The target is a DUF2218 domain-containing protein from Chitinimonas taiwanensis.

Target sequence: MIECHTTVHTKRAAQFLFKLCKHFARKIPVDFDAQQGVAHFPFGIGRLYADDATLRLEAAAADPALLARVCQVLEDHLQLMRRAENAALDWQPRQP

Starting nanobody, numbered sequentially along the chain: EVQLVESGGGLVQAGGSLRLSCVASGIIVSSHWLAWYRQPPGNERDWVATIRNRLIYYADSVKGRFTVSRDNAKNTLYLQMNSLEPEDTATYYCWDEKHKIWGQGTLVTVSS

The two are predicted to dock like this:
Amino acid sequence: MIECHTTVHTKRAAQFLFKLCKHFARKIPVDFDAQQGVAHFPFGIGRLYADDATLRLEAAAADPALLARVCQVLEDHLQLMRRAENAALDWQPRQP
Amino acid sequence: EVQLVESGGGLVQAGGSLRLSCVASGIIVSSHWLAWYRQPPGNERDWVATIRNRLIYYADSVKGRFTVSRDNAKNTLYLQMNSLEPEDTATYYCWDEKHKIWGQGTLVTVSS
Repeated sequence: MIECHTTVHTKRAAQFLFKLCKHFARKIPVDFDAQQGVAHFPFGIGRLYADDATLRLEAAAADPALLARVCQVLEDHLQLMRRAENAALDWQPRQP
Repeated sequence: EVQLVESGGGLVQAGGSLRLSCVASGIIVSSHWLAWYRQPPGNERDWVATIRNRLIYYADSVKGRFTVSRDNAKNTLYLQMNSLEPEDTATYYCWDEKHKIWGQGTLVTVSS
């Protein structure tokens, strides 16, 4: 498994987490509460973590092509919800 | 309209080098998940490399020989291919994950 992550600074982190997980749960298995979520895509795993000031997104997949797909799905849905706040996400490799 | 246009392919002898270009319009290359794929004659497309931000990944078969880079001023993705081998013969495509689009491809032929 390979992994990457991004952190978005926002006071609306828990709201975004809830909306994303509820949306994905319509189509795929998702376990979530107000602070964390795990979305089981057919092509990989998305993990969401919210605190008072940040929303952290993590992606994991078997290969880089699938990793890009997980990241793109997470990014597309988050950016639709952020609207005027849309800055490009900065995806980073898993820390050693 | 989003477009990707590959160029730089051609005939090269084994051991040689080529640099492919993928000129993008309708997107900003520095803010997209972009990839290179290749399709050998009579085979399916194989993943070659992926780039996003500072993340760069390569297929095992090309590691150490191929390098991906971007020129943001020209909105262009590059693939530098060194130490080419006959099995590198393929049509090379760039791919934008967000829009699910391919370029038209550029043919690379590596002779013995």

All structures and effects described here are computed predictions, and none rests on a binding measurement.

## Variant 1: positions 53 and 57

The binder's Asn53, in CDR2, touches target Asp90 and hydrogen-bonds to the backbone of target Trp91, while its Tyr57 rests against target Ile2, Pro64 and Leu67. What happens with Asn53→Val and Tyr57→Leu?

The predicted effect is strongly negative, so the starting design remains the running best. Val53 only grazes target Leu89 and Asp90, and Leu57 only brushes target Leu67. Losing either the hydrogen bond or the ring's broad surface could be responsible.

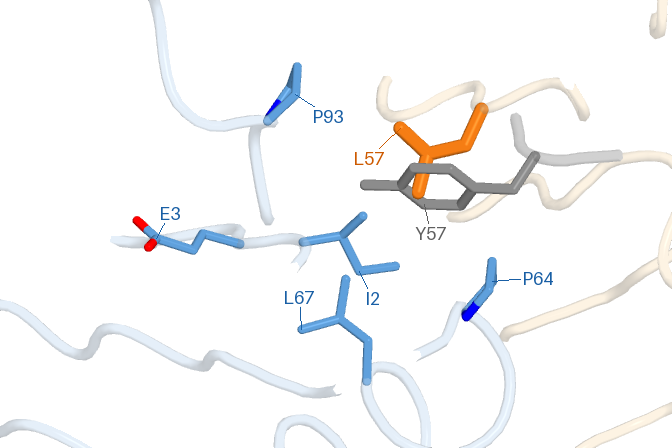
Tyr57→Leu, with the old side chain gray, the new one orange, and target residues including Ile2, Pro64 and Leu67 blue. Only one of the repeated predictions is pictured each time, with dashes for its possible hydrogen bonds; the text follows the consensus of the predictions, so the two can differ.

## Variant 2: position 98

In CDR3, the binder's Lys98 lies against Gln72 of the target helix and forms a salt bridge with target Asp76. How does Lys98→Arg fare?

The predicted effect is neutral, and the mutation is not kept. Arginine makes the same contacts, suggesting that either long, positively charged side chain serves here.

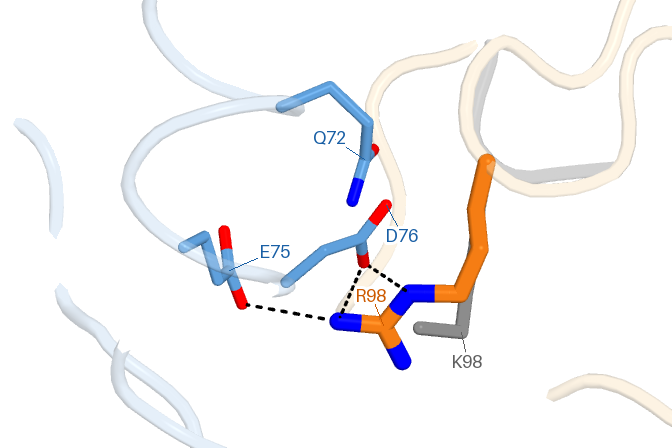
Lys98→Arg beside target Gln72, Glu75 and Asp76.

## Variant 3: positions 57 and 98

What if Lys98→Arg, at the salt bridge to target Asp76, is paired with Tyr57→Val, replacing the ring against target Ile2, Pro64 and Leu67?

This pair has a strongly negative predicted effect. Arg98 adds a salt bridge with target Glu75, but Val57 no longer reaches target Leu67, and the binder's Leu55 loses target Trp91 and Gln92. Since Lys98→Arg alone is neutral, the small valine is the likely cause.

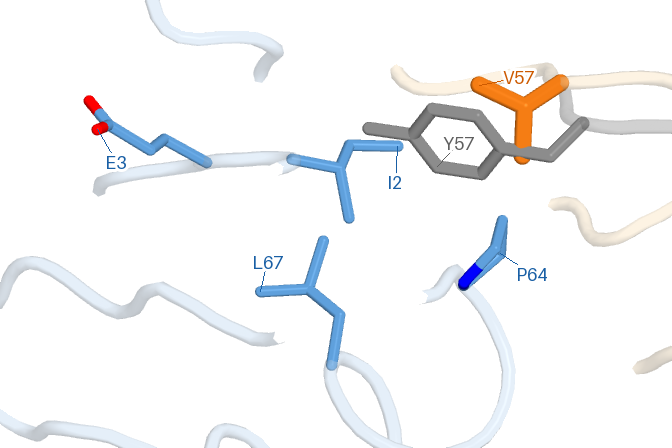
Tyr57→Val beside target Ile2, Pro64 and Leu67.

## Variant 4: positions 57 and 98

Tyr57→Asn puts an amide where the binder meets target Ile2, Pro64 and Leu67, and Lys98→Glu reverses the charge facing target Asp76. What follows?

The predicted effect is heavily negative, and the binder cannot be placed reliably. Asparagine probably suits the nonpolar patch poorly, and glutamate may repel the aspartate, but their shares cannot be separated.

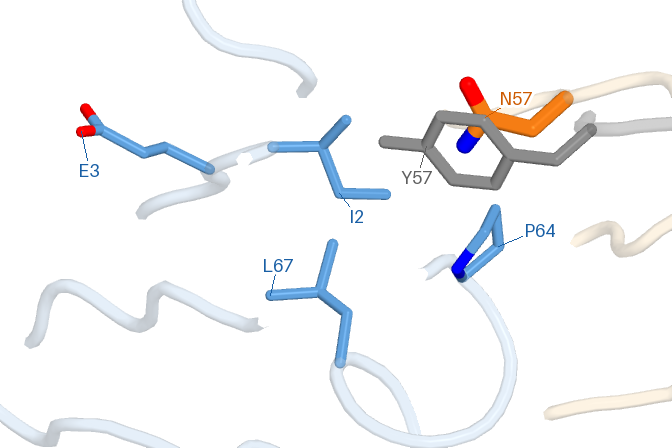
Tyr57→Asn near target Ile2, Pro64 and Leu67.

## Variant 5: position 50

The binder's Thr50, in CDR2, makes only glancing contact with Pro64 and Ala68 of the target helix. What does Thr50→Met do?

The predicted effect is positive, and this variant becomes the running best. Met50 settles against target Pro64, Ala65 and Ala68. Its longer, flexible, nonpolar side chain probably fills space that threonine leaves open.

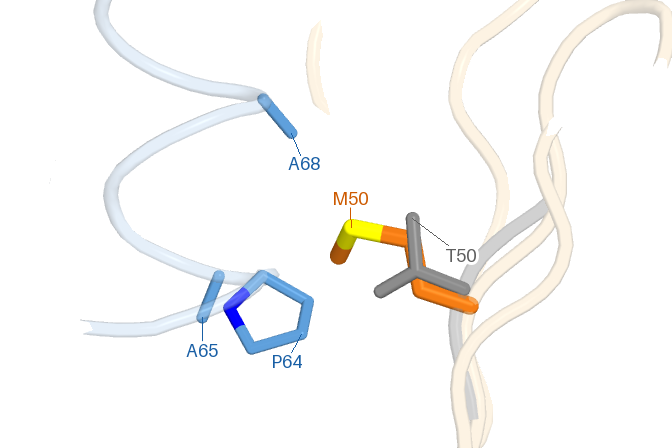
Thr50→Met beside target Pro64, Ala65 and Ala68.

## Variant 6: positions 55 and 57

With Met50 in place, the binder's Leu55 touches target Cys4, Trp91, Gln92 and Pro93, and its Tyr57 touches target Pro64 and Leu67. What comes of Leu55→Arg with Tyr57→Ala?

Together they have a strongly negative predicted effect, leaving no dependable binding position. Arginine brings charge to a largely nonpolar site and alanine removes the ring, so either could disrupt CDR2's fit.

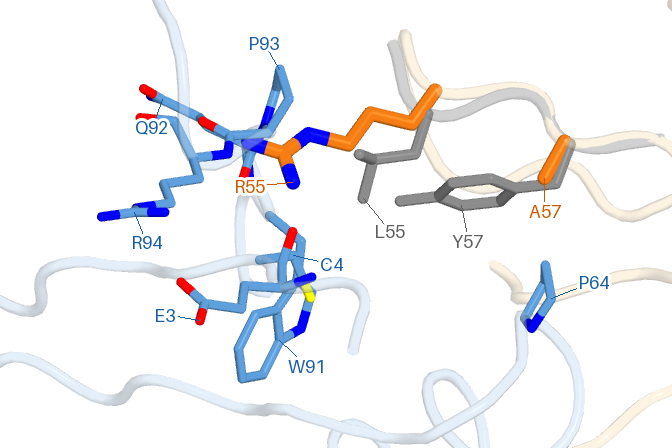
Leu55→Arg and Tyr57→Ala, overlaid on the earlier design's pose, near target Cys4, Pro64, Trp91 and Pro93.

## Variant 7: positions 54 and 57

In the running best, CDR2's Arg54 forms a salt bridge with target Asp90, and Tyr57 covers target Pro64 and Leu67. How do Arg54→Tyr and Tyr57→Ser perform?

The predicted effect is again strongly negative, and the complex is too uncertain for its contacts to be read. Serine is probably too small and polar for the patch, though losing Arg54's charge may also matter.

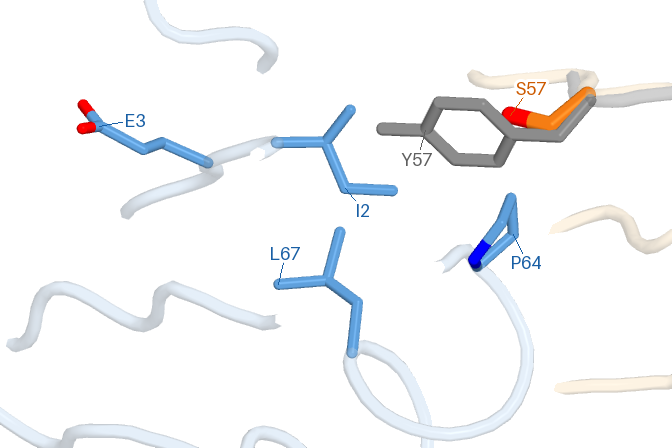
Tyr57→Ser, overlaid on the earlier design's pose, near target Ile2, Pro64 and Leu67.

## Variant 8: position 57

What does Tyr57→Gln do alone, exchanging the binder's ring at target Pro64 and Leu67 for a flexible polar chain?

Its predicted effect is large and negative. Gln57 reaches target Ile2 and Pro64 but misses Leu67. The binder's Met50 also loses target Ala65 and Ala68, and its Leu55 loses target Trp91. This single mutation shows that Tyr57 matters in the model, perhaps because it also steadies its neighbors.

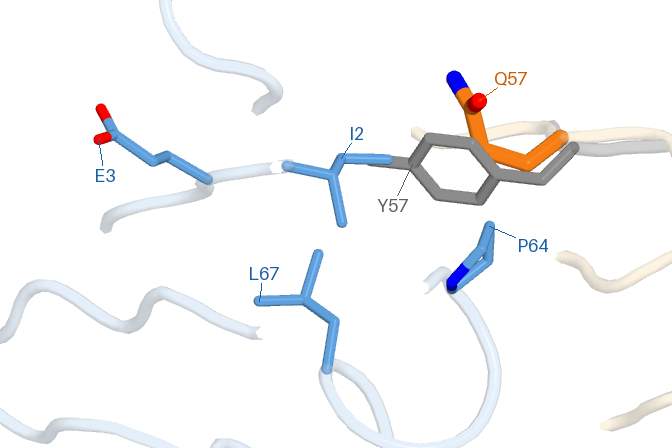
Tyr57→Gln beside target Ile2, Pro64 and Leu67.

## Variant 9: positions 52 and 54

The binder's Arg52 forms a salt bridge with target Glu75, hydrogen-bonds to the backbone of target Leu89 and touches target Trp91. Its Arg54 pairs with target Asp90. What results from Arg52→Tyr and Arg54→Thr?

The predicted effect is negative, though more moderately so. Tyr52 hydrogen-bonds to the backbone of target Leu89 and Trp91, but both salt bridges disappear, Thr54 makes no lasting contact, and the binder's Asn53 releases the target loop. The new hydrogen bonding apparently cannot offset these losses.

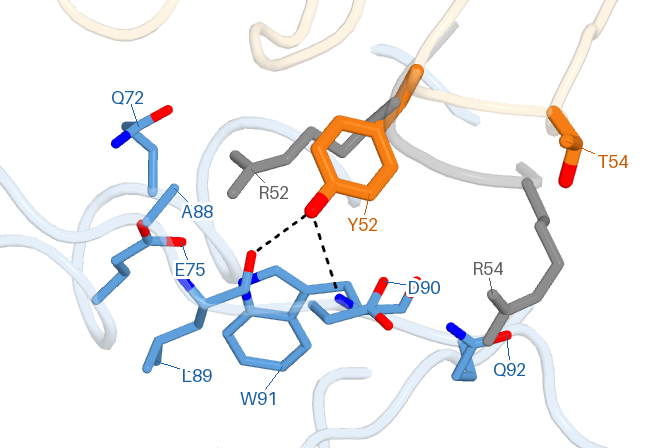
Arg52→Tyr and Arg54→Thr near target Glu75, Leu89, Asp90 and Trp91.

## Variant 10: positions 31 and 55

CDR1's Ser31 just brushes target Ala88, while the binder's Leu55 sits among target Cys4, Trp91, Gln92 and Pro93. What is the effect of Ser31→Gly with Leu55→Val?

In the prediction it is strongly negative. Gly31 has no persistent contact, Val55 keeps only target Gln92 and Pro93, and the binder's Asn53 loses its hold on the target loop. Valine seems too short to reach target Cys4 and Trp91, although glycine could also loosen CDR1.

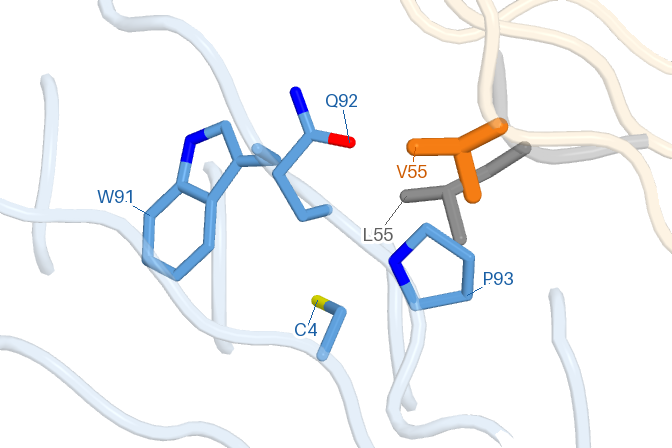
Leu55→Val beside target Cys4, Trp91, Gln92 and Pro93.

## Variant 11: positions 55 and 98

Leu55→Glu places an acid at the binder's contact with target Cys4, Trp91, Gln92 and Pro93, while Lys98→Arg retains the charge facing target Asp76. How does this combination do?

A strongly negative effect is predicted, with no trustworthy arrangement of the two proteins. Arg98 is tolerated alone in the starting design, which points to Glu55. Burying a carboxylate against nonpolar groups is probably costly.

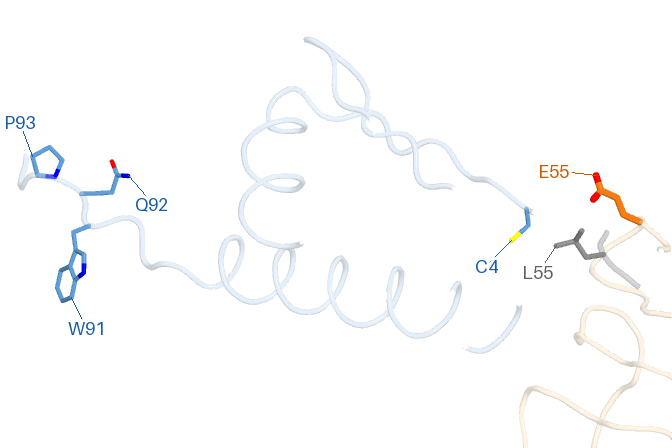
Leu55→Glu near target Cys4, Trp91, Gln92 and Pro93.

## Variant 12: positions 28 and 33

In CDR1, the binder's Ile28 has no regular contact with the target, while its Trp33 meets target Cys4, Ala68 and Cys71. What happens with Ile28→Glu and Trp33→Phe?

The predicted effect is positive, and both mutations join Met50 in the running best. Phe33 touches target Ala68, Cys71 and Trp91, while Glu28 stays clear of the interface. The binder's Arg54 gains target Gln92, although its Met50 loses target Ala65 and Ala68 and its Arg52 loses target Trp91. The smaller ring may fit better, but these mixed changes do not clearly explain the gain, and neither mutation is tested alone.

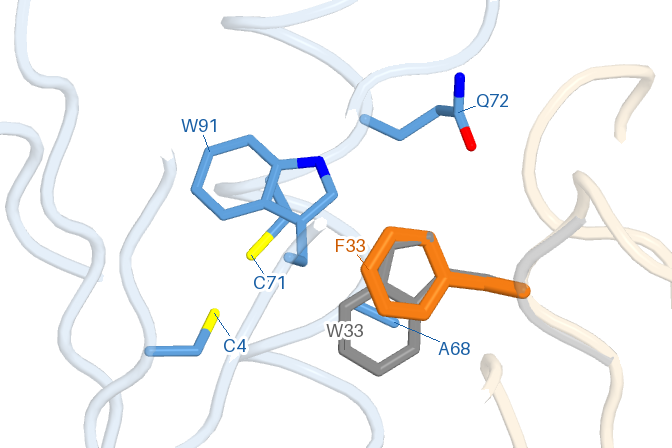
Trp33→Phe beside target Cys4, Ala68, Cys71 and Trp91.

## Variant 13: position 33

The binder's Phe33 now lies between Ala68 and Cys71 of the target helix and Trp91 of the target loop. What does Phe33→Leu do?

Here the predicted effect is sharply negative, and the model finds no convincing placement. Leucine is also hydrophobic, so the site seems to need the size or flat face of an aromatic ring.

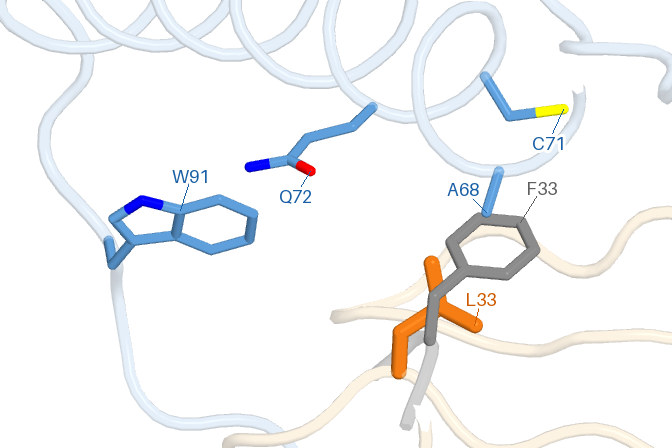
Phe33→Leu near target Ala68, Cys71 and Trp91.

## Variant 14: positions 31 and 33

Ser31→Phe adds a ring where the binder skims target Ala88, and Phe33→Asn removes the one against target Ala68, Cys71 and Trp91. What is the result?

The predicted effect is strongly negative, with the binder's position left uncertain. Losing the ring at 33 fits the leucine result, but crowding by Phe31 cannot be excluded.

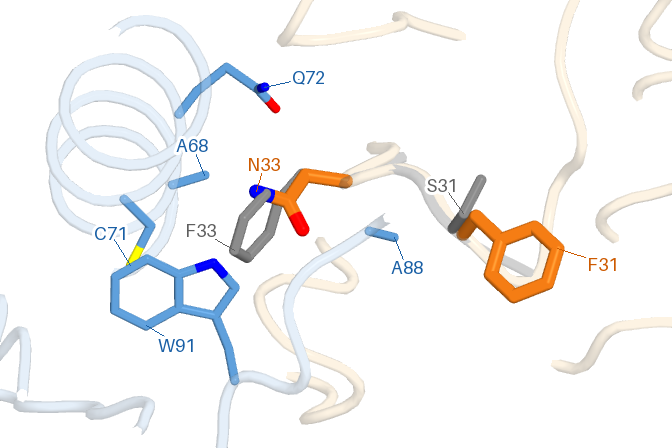
Phe33→Asn and Ser31→Phe, overlaid on the earlier design's pose, near target Ala68, Cys71, Ala88 and Trp91.

## Variant 15: positions 55 and 97

The binder's Leu55 contacts target Cys4, Trp91, Gln92 and Pro93, and CDR3's Glu97 lies along target Ala68, Arg69 and Gln72. How do Leu55→Ile and Glu97→Asp fare?

Although both preserve chemical character, their predicted effect is strongly negative, and no reliable complex emerges. Isoleucine branches closer to the backbone and aspartate is shorter, so shape or reach may be the problem.

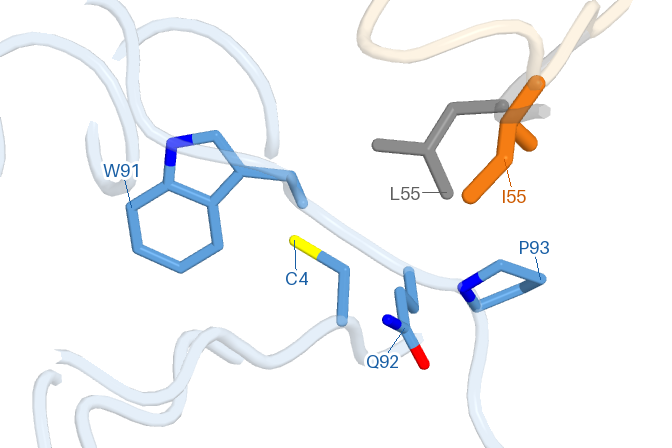
Leu55→Ile, overlaid on the earlier design's pose, near target Cys4, Trp91, Gln92 and Pro93.

## Variant 16: positions 57 and 97

Tyr57→Phe removes the hydroxyl from the binder's ring at target Ile2, Pro64 and Leu67, and Glu97→Asp shortens the acid along target Ala68, Arg69 and Gln72. What follows?

The pair's predicted effect is heavily negative. Phe57 keeps tyrosine's contacts, but Asp97 only grazes target Ala65, Ala68 and Arg69, and the binder's Phe33 loses target Trp91. Aspartate's shorter reach is the likelier cause, though the hydroxyl may matter too.

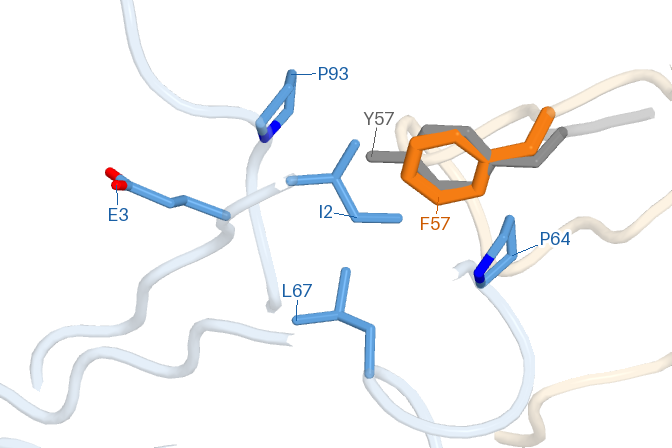
Tyr57→Phe beside target Ile2, Pro64 and Leu67.

## Variant 17: positions 54 and 97

The binder's Arg54 now leans on target Gln92, and its Glu97 spans target Ala68, Arg69 and Gln72. What do Arg54→Ile and Glu97→Ser bring?

They bring a strongly negative predicted effect. Ile54 touches target Gln92 and Pro93, while Ser97 hydrogen-bonds to target Gln72 but loses Ala68 and Arg69. As with aspartate, a shorter side chain at 97 may leave the helix poorly covered, although Ile54 could contribute.

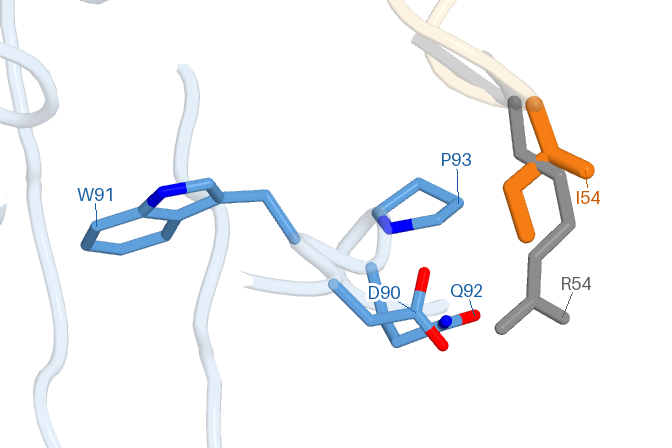
Arg54→Ile beside target Asp90, Trp91, Gln92 and Pro93.

## What the predictions favor

The best design overall is variant 12, carrying Ile28→Glu, Trp33→Phe and Thr50→Met. Relative to the start, its predicted effect is strongly positive, and its interface is modelled with confidence.

Final sequence: EVQLVESGGGLVQAGGSLRLSCVASGIEVSSHFLAWYRQPPGNERDWVAMIRNRLIYYADSVKGRFTVSRDNAKNTLYLQMNSLEPEDTATYYCWDEKHKIWGQGTLVTVSS

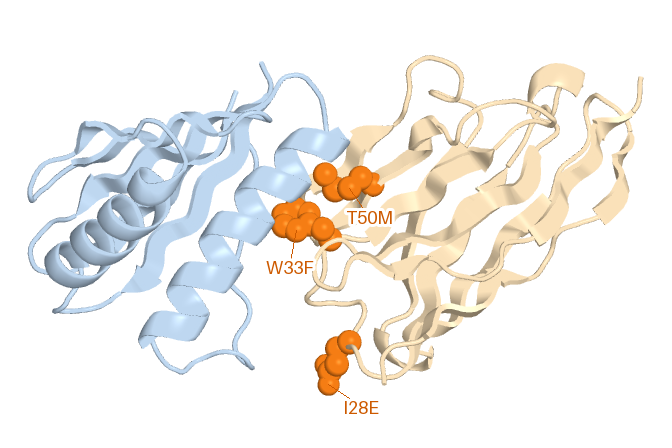
The whole final complex, with the target pale blue, the binder pale orange and side chains that differ from the start as orange spheres.

The predictions favor a closely fitted nonpolar core. The binder needs an aromatic ring at 33 against target Ala68, Cys71 and Trp91, and tyrosine at 57 over target Ile2, Pro64 and Leu67. Leucine at 55 fits among target Cys4, Trp91, Gln92 and Pro93. Methionine is preferred to threonine at 50, near target Pro64, which the unvaried framework residue Trp47 also touches.

Around that core, the predictions favor long, charged binder side chains: arginine at 52 for target Glu75, lysine or arginine at 98 for target Asp76, glutamate at 97 along the target helix, and arginine at 54 by the target loop. The preferences at 52, 54, 55 and 97 are less certain because they come only from paired mutations.

The changes to avoid are removing the ring at 33 or 57, charging or reshaping 55, shortening 97, and giving up the positive charges that face the target's acidic residues.